The surface that this minibinder covered was a patch of short strands and loops, where threonine, valine, proline and tyrosine side chains lay beside a lysine. It belonged to a ParB/Srx family N-terminal domain-containing protein from Vibrio. All structures and binding outcomes described here were computed, not measured.

The target sequence was: SALLLTLLTTLSTSTWAVELTQVHQGEVISVTLSELKPTQPSVGYDQIYYKLGRYQHDAEKQFDEICEANGQKGVSKFDAQSQPAVATSFQCKEPVGTERQDMKTVVIAPNNQLYLTDGHHTFNTFWHMDGGGSAFPIHVLVDKDYRARST

The 93-residue binder began as: NEEAEEFKRLIEEIEDDEGKPVFYYLEEKDLVIFVIKDKDDGSWYVFLDNSDDDDIREKYKDKLVDENPEDNSYLYRFDDIDDAKDFIDDIFQ

Predicted structure:
Amino acid sequence: SALLLTLLTTLSTSTWAVELTQVHQGEVISVTLSELKPTQPSVGYDQIYYKLGRYQHDAEKQFDEICEANGQKGVSKFDAQSQPAVATSFQCKEPVGTERQDMKTVVIAPNNQLYLTDGHHTFNTFWHMDGGGSAFPIHVLVDKDYRARST
Amino acid sequence: NEEAEEFKRLIEEIEDDEGKPVFYYLEEKDLVIFVIKDKDDGSWYVFLDNSDDDDIREKYKDKLVDENPEDNSYLYRFDDIDDAKDFIDDIFQ
């Protein structure tokens, strides 16, 4: 008798890309910085360097700017254990997306890519800061969805 | 080219609105285009994604200021809007 070995393979689903089929124009979505394609130069290296130095000496400023970029106005509580990439480790003044005018914007192109249209210096700073990086989570506002052809 | 003329008209609309990008998707080339007049230096930046046009890259190599060849992403800088418009005309050919 022949012994049949059946291998059960599980398909790994990718979670590094946001599920764009559920996203609509005008929505606030959670992404990592690596999911966004920049569209403008990262000029202003002196500005980025200045911000990085500021965060090393003023942690409140760092958390405040993270909260602001998430539309949460600013930081209300943090401590020495708070981590910039861990939203539950600090508190912002308002819920995500409350101050939409402060949020950075993206567009969805017909190639199903997210392109950053605002906040390049801020997100580049978040990418390079201690506690940041390519996987840094952030909320953005979907400004335009160009996947549908319309006049 | 009507598409190029339409995109150039959108670019003209942002001449006094620095920092506001305009977007165009050129379907026949699967080419993503953003144009902005930069707030800091007043220059016109044209970002191309999915650009595999070697002739354009060679012709405008002295305007290229940033690139990610793995993504076919290229960023060009022009001193004035007329030069950026000429670039757009070449892109849409």

The binder presented a sheet to this patch. Its Phe34 lay against the target's Thr39, Val107, Tyr115 and Thr117, with its Phe23, Phe47 and Leu75 covering nearby ground, while its Asp49 and Asp71 formed salt bridges with target Lys37. Each candidate was made from the parent, meaning the best design so far, and every mutation was in the binder.

The first candidate, Phe34 to Tyr with Leu75 to Met, was predicted to weaken binding greatly. Phe34 had occupied the middle of the patch and Leu75 had touched target Pro41, but the mutant could not be placed reliably. Burying a new hydroxyl may have been costly.

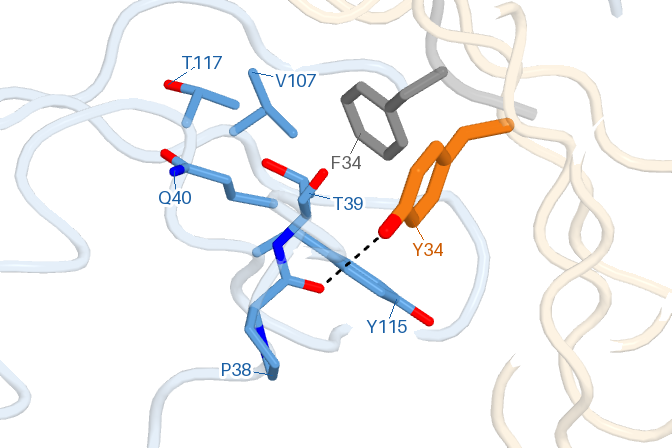
Phe34 to Tyr, with the old side chain gray, the new one orange, and target residues including Thr39, Val107 and Tyr115 blue. Each close-up shows one of several predicted models, with close polar atoms joined by dashes; the discussion ignores those that don't recur across predictions.

Phe23 to Met with Phe47 to Val was predicted to be strongly deleterious. The first ring had met target Ala109, Pro110 and Tyr146, and the second Thr39 and Tyr115. No dependable complex emerged, perhaps because too much nonpolar surface was removed.

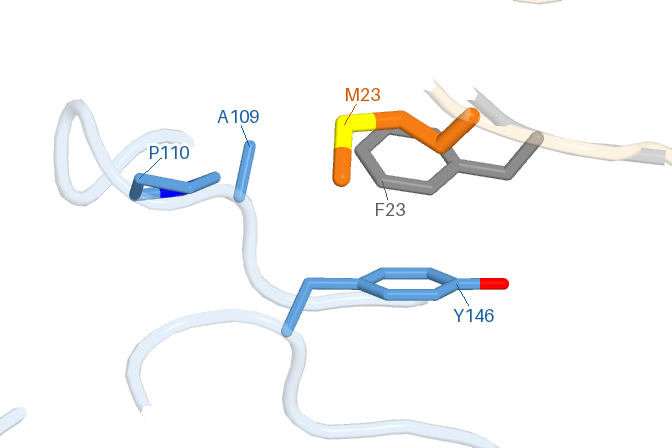
Phe23 to Met, beside target Ala109, Pro110 and Tyr146.

Changing Glu27 to Val and Phe34 to Val was predicted to weaken binding. Val27 gained a contact with target Arg149, but Val34 reached only Thr39. Binder Phe23 left target Ala109 and picked up Val107 and Tyr115, apparently without making up for the missing ring.

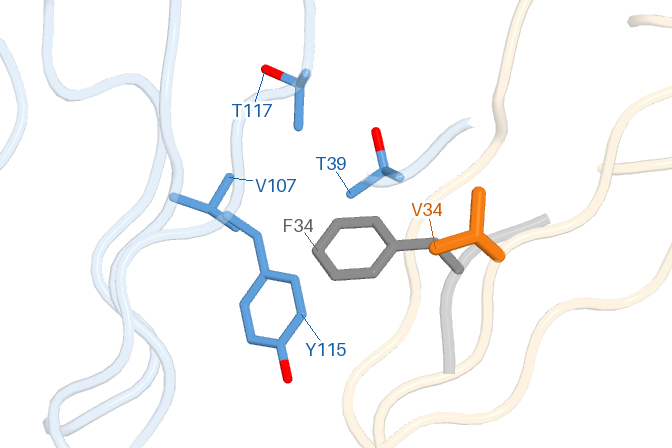
Phe34 to Val, facing target Thr39, Val107, Tyr115 and Thr117.

Phe34 to Tyr, now paired with Asp71 to Glu, was predicted to weaken binding sharply. Glutamate kept the charge that had paired with target Lys37, so suspicion fell on the tyrosine, although there was no trustworthy structure to inspect.

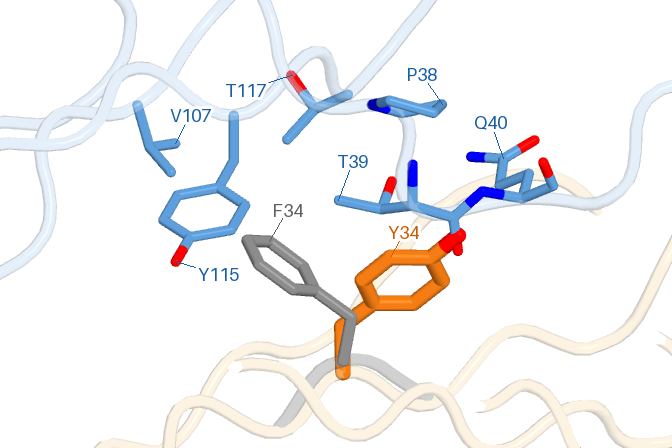
Phe34 to Tyr, laid onto the parent's pose near target Thr39, Val107, Tyr115 and Thr117.

Phe47 to Leu with Leu75 to Phe was predicted to be strongly beneficial. Where Leu75 had touched only target Pro41, Phe75 lay along Pro38, Thr39, Gln40 and Pro41. Leu47 kept target Thr39 but gave up Tyr115, and binder Phe34 lost target Thr117. The broad ring at 75 plausibly outweighed these losses, though neither mutation was tested alone. This candidate became the parent.

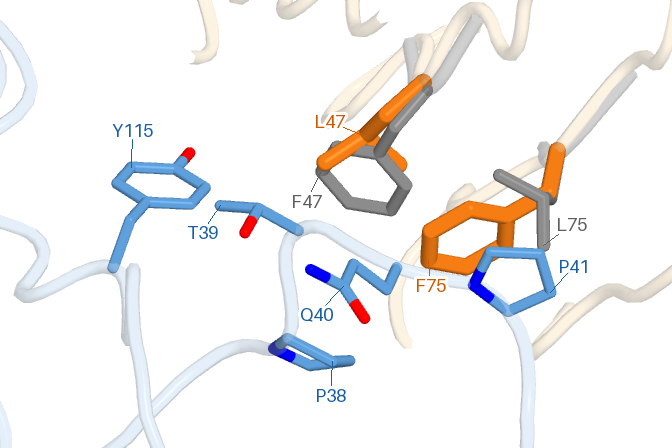
Leu75 to Phe and Phe47 to Leu, with target Pro38 through Pro41 and Tyr115.

For Tyr24 to Thr with Asp49 to Met, the prediction was much weaker binding. Tyr24 had rested on target Ser150 and Thr151, while Asp49 had paired with Lys37 and hydrogen-bonded to Tyr115. Methionine could supply neither polar interaction, but the binder's placement was too uncertain to establish a cause.

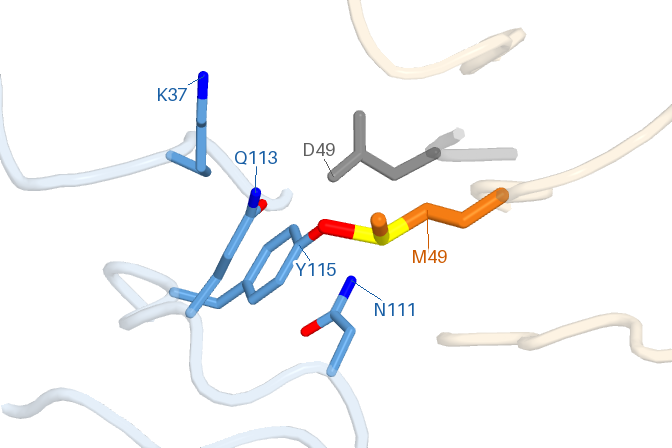
Asp49 to Met, near target Lys37, Asn111, Gln113 and Tyr115.

Leu10 to Tyr with Phe34 to Tyr was predicted to be highly deleterious. Position 10 traded target Thr151 for Arg149, and binder Tyr25 gained target Asn111. Tyr34 retained Thr39 but lost Val107 and Tyr115, suggesting that this part of the target accommodated the hydroxyl poorly.

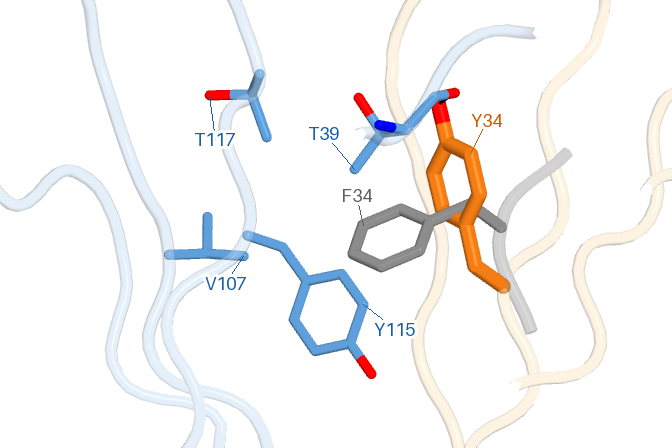
Phe34 to Tyr, among target Thr39, Val107, Tyr115 and Thr117.

Shortening Leu10 to Ser and Leu47 to Val was predicted to weaken binding substantially. The two positions lost their respective target partners, Thr151 and Thr39. The binder shifted and made new contacts through Pro21 and Phe23, but its Phe34 lost target Val107 and its Phe75 lost Pro38. Valine was probably too short at 47.

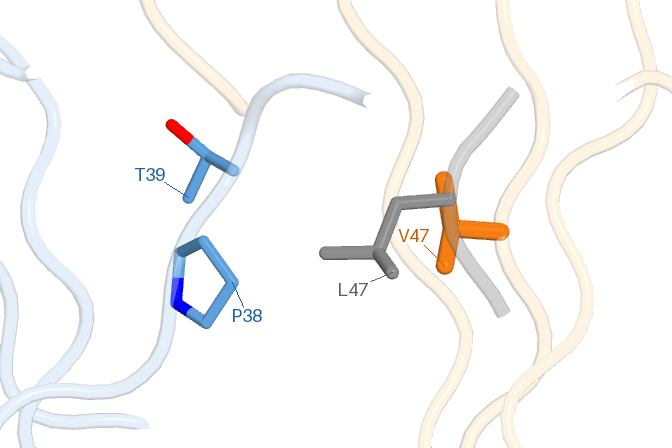
Leu47 to Val, next to target Pro38 and Thr39.

The candidate carrying Glu6 to Asp and Phe75 to Tyr was predicted to be deleterious. Tyr75 kept the ring's contacts and added a hydrogen bond to the backbone of target Pro38, and binder Leu47 gained target Tyr115. Position 6 lost only a glancing touch on Thr151. These contacts did not explain the result.

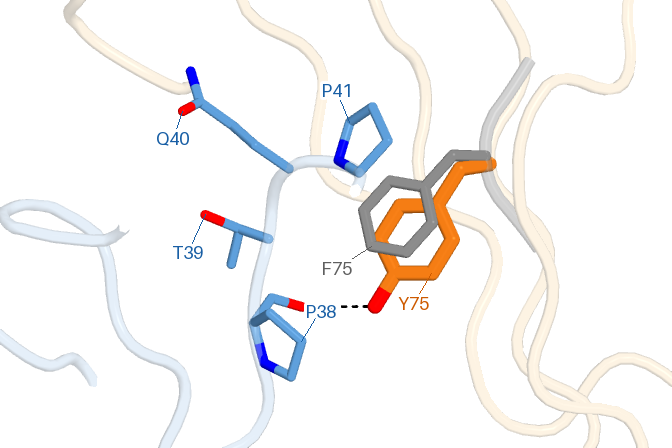
Phe75 to Tyr, along target Pro38, Thr39, Gln40 and Pro41.

A strongly deleterious effect was predicted for Phe34 to Val with Leu47 to Val. Both parent residues had touched target Thr39, and shrinking them together probably hollowed out the middle of the interface. No convincing bound arrangement was found.

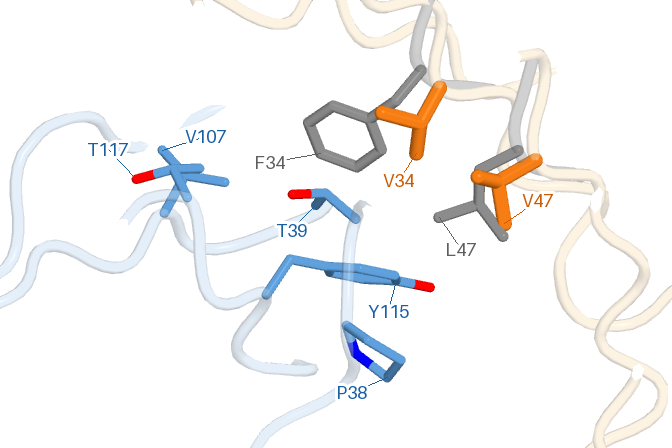
Phe34 to Val and Leu47 to Val, around target Thr39, Val107 and Tyr115.

Tyr24 to Phe with Phe75 to Thr was predicted to weaken binding. Phe24 preserved the contacts with target Ser150 and Thr151, whereas Thr75 held only Pro41. Binder Ile36 picked up target Gln40, but reduced coverage at 75 seemed the likelier influence.

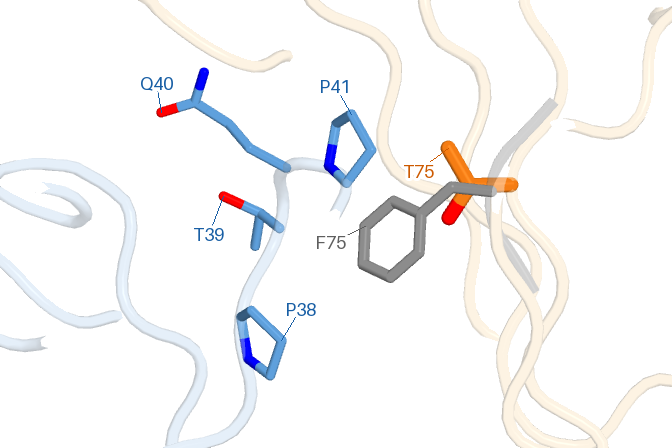
Phe75 to Thr, opposite target Pro38 through Pro41.

Combining Tyr24 to Phe with Phe34 to Ala was predicted to be deleterious. Neither new residue held a steady contact, and binder Leu47 lost target Thr39. Binder Phe23 moved from target Ala109 and Pro110 onto Thr39, Val107 and Tyr115, which may have partly filled the vacancy.

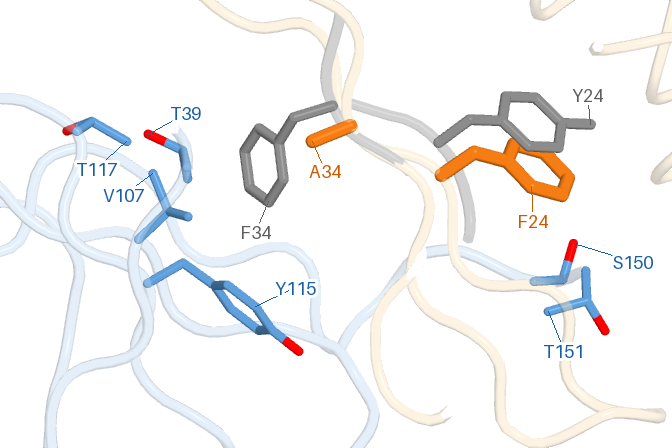
Phe34 to Ala and Tyr24 to Phe, with target Thr39, Val107, Tyr115, Ser150 and Thr151.

Binding was predicted to weaken greatly with Phe34 to Ile and Asp66 to Asn. Asp66 had touched target Pro41 and hydrogen-bonded to Ser42. Either altering that partner or replacing the flat ring at 34 with a branched chain could have mattered, and the complex could not be modelled with confidence.

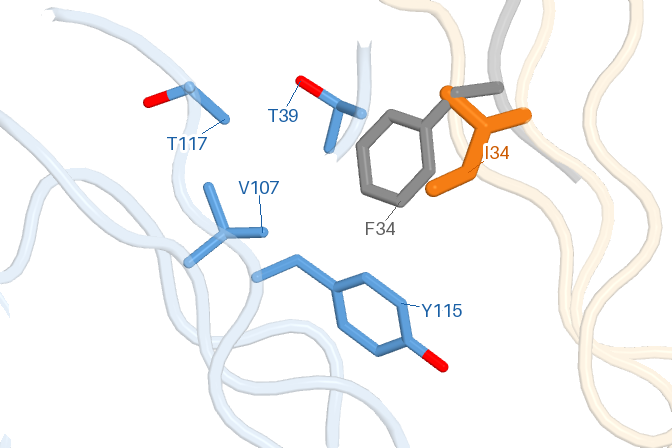
Phe34 to Ile, near target Thr39, Val107, Tyr115 and Thr117.

Glu6 to Arg with Phe34 to Tyr was predicted to be severely deleterious. Arg6 made no lasting contact, and Tyr34 again kept only target Thr39, although binder Phe23 and Tyr25 gained target Tyr115 and Asn111, respectively. The same outcome beside different companion mutations pointed toward Tyr34 as the cause.

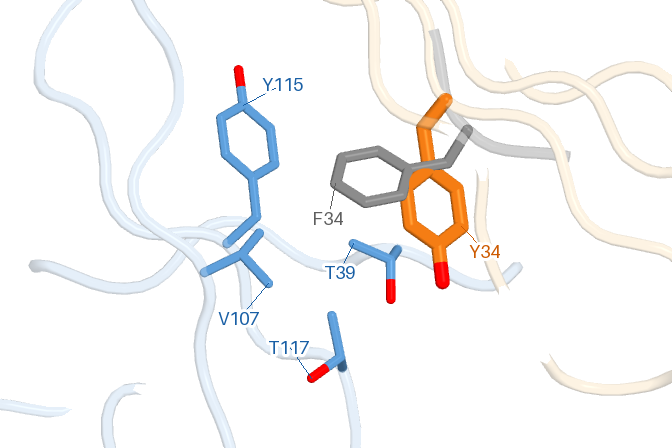
Phe34 to Tyr, shown with target Thr39, Val107, Tyr115 and Thr117.

Asp49 to Pro with Phe75 to Trp was predicted to strengthen binding. Pro49 stayed against target Tyr115 without the former hydrogen bond or the salt bridge to Lys37, and Trp75 covered Thr39, Gln40 and Pro41. The binder shifted: its Phe23 exchanged target Ala109 and Pro110 for Val107 and Lys144, its Lys20 reached Asp118, and its Val32 left Tyr115. A better overall fit may have repaid the lost polar bonds, but the credit could not be divided. This became the new parent.

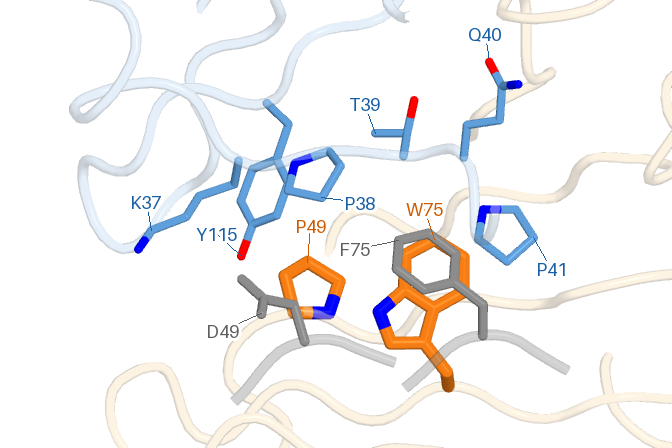
Phe75 to Trp and Asp49 to Pro, with target Lys37 through Pro41 and Tyr115.

Phe23 to Met with Asp71 to Glu was predicted to weaken binding greatly. Glu71 preserved the salt bridge to target Lys37. Phe23 had spanned target Val107, Thr117, Lys144 and Tyr146, but Met23 kept only Val107, suggesting that a flexible chain could not replace the ring. Binder Asp38 also lost target Pro41.

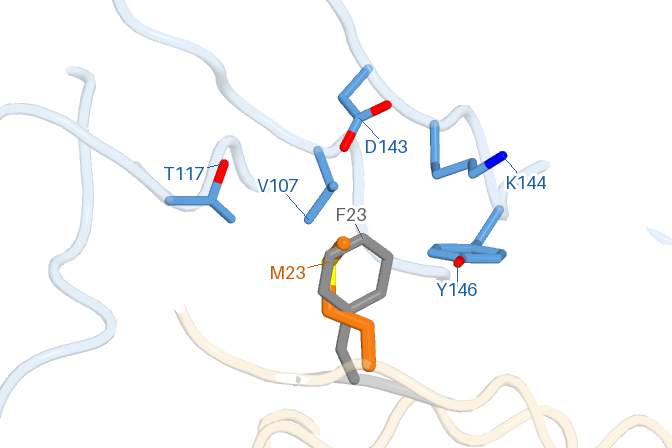
Phe23 to Met, among target Val107, Thr117, Lys144 and Tyr146.

Pairing Phe23 to Met with Trp75 to Phe was predicted to be deleterious. Phe75 touched the same target residues as tryptophan had, while Met23 again held only Val107 and binder Asp38 again lost Pro41. The contacts therefore implicated position 23 more than 75.

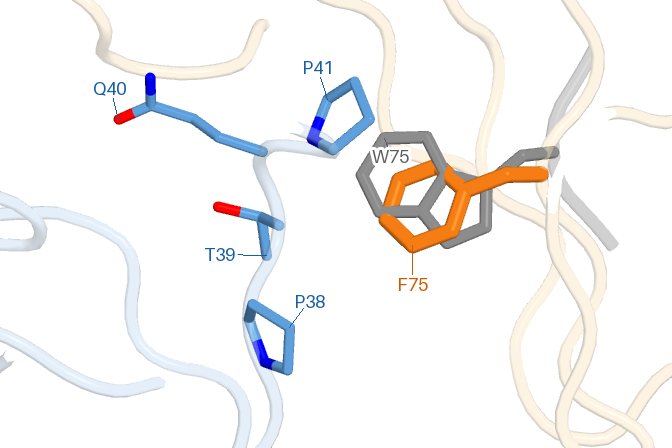
Trp75 to Phe, beside target Pro38 through Pro41.

The best design overall thus carried Phe47 to Leu, Asp49 to Pro and Leu75 to Trp. It had a confidently modelled interface and was predicted to bind much more strongly than the starting design.

Its sequence was: NEEAEEFKRLIEEIEDDEGKPVFYYLEEKDLVIFVIKDKDDGSWYVLLPNSDDDDIREKYKDKLVDENPEDNSYWYRFDDIDDAKDFIDDIFQ

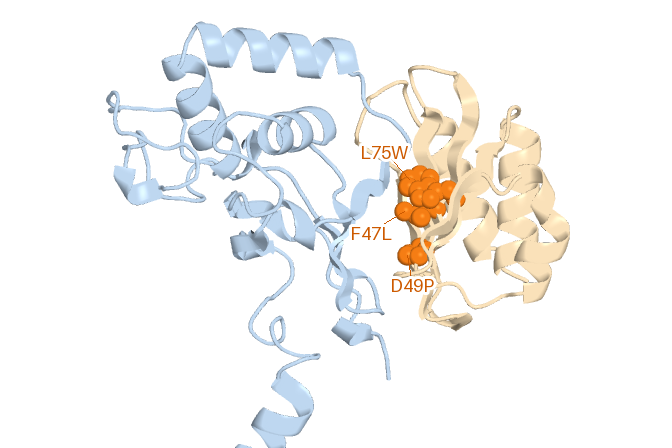
The final complex, with the target pale blue, the binder pale orange and side chains that differ from the start as orange spheres.

Taken together, and allowing for mutations always coming in pairs, the predictions favored three aromatic anchors on the binder. These were phenylalanine at 34 over target Thr39, Val107, Tyr115 and Thr117, phenylalanine at 23 reaching Val107 and Tyr146, and tryptophan or phenylalanine at 75 along Thr39 through Pro41. Leucine at 47 and proline at 49 supplied nonpolar support around target Tyr115, while an acidic residue at 71 kept the salt bridge to Lys37. The predictions disfavored tyrosine or smaller aliphatic residues at 34, methionine at 23, valine at 47, and threonine or tyrosine at 75. On this surface they favored well-fitted nonpolar coverage over additional hydrogen bonds.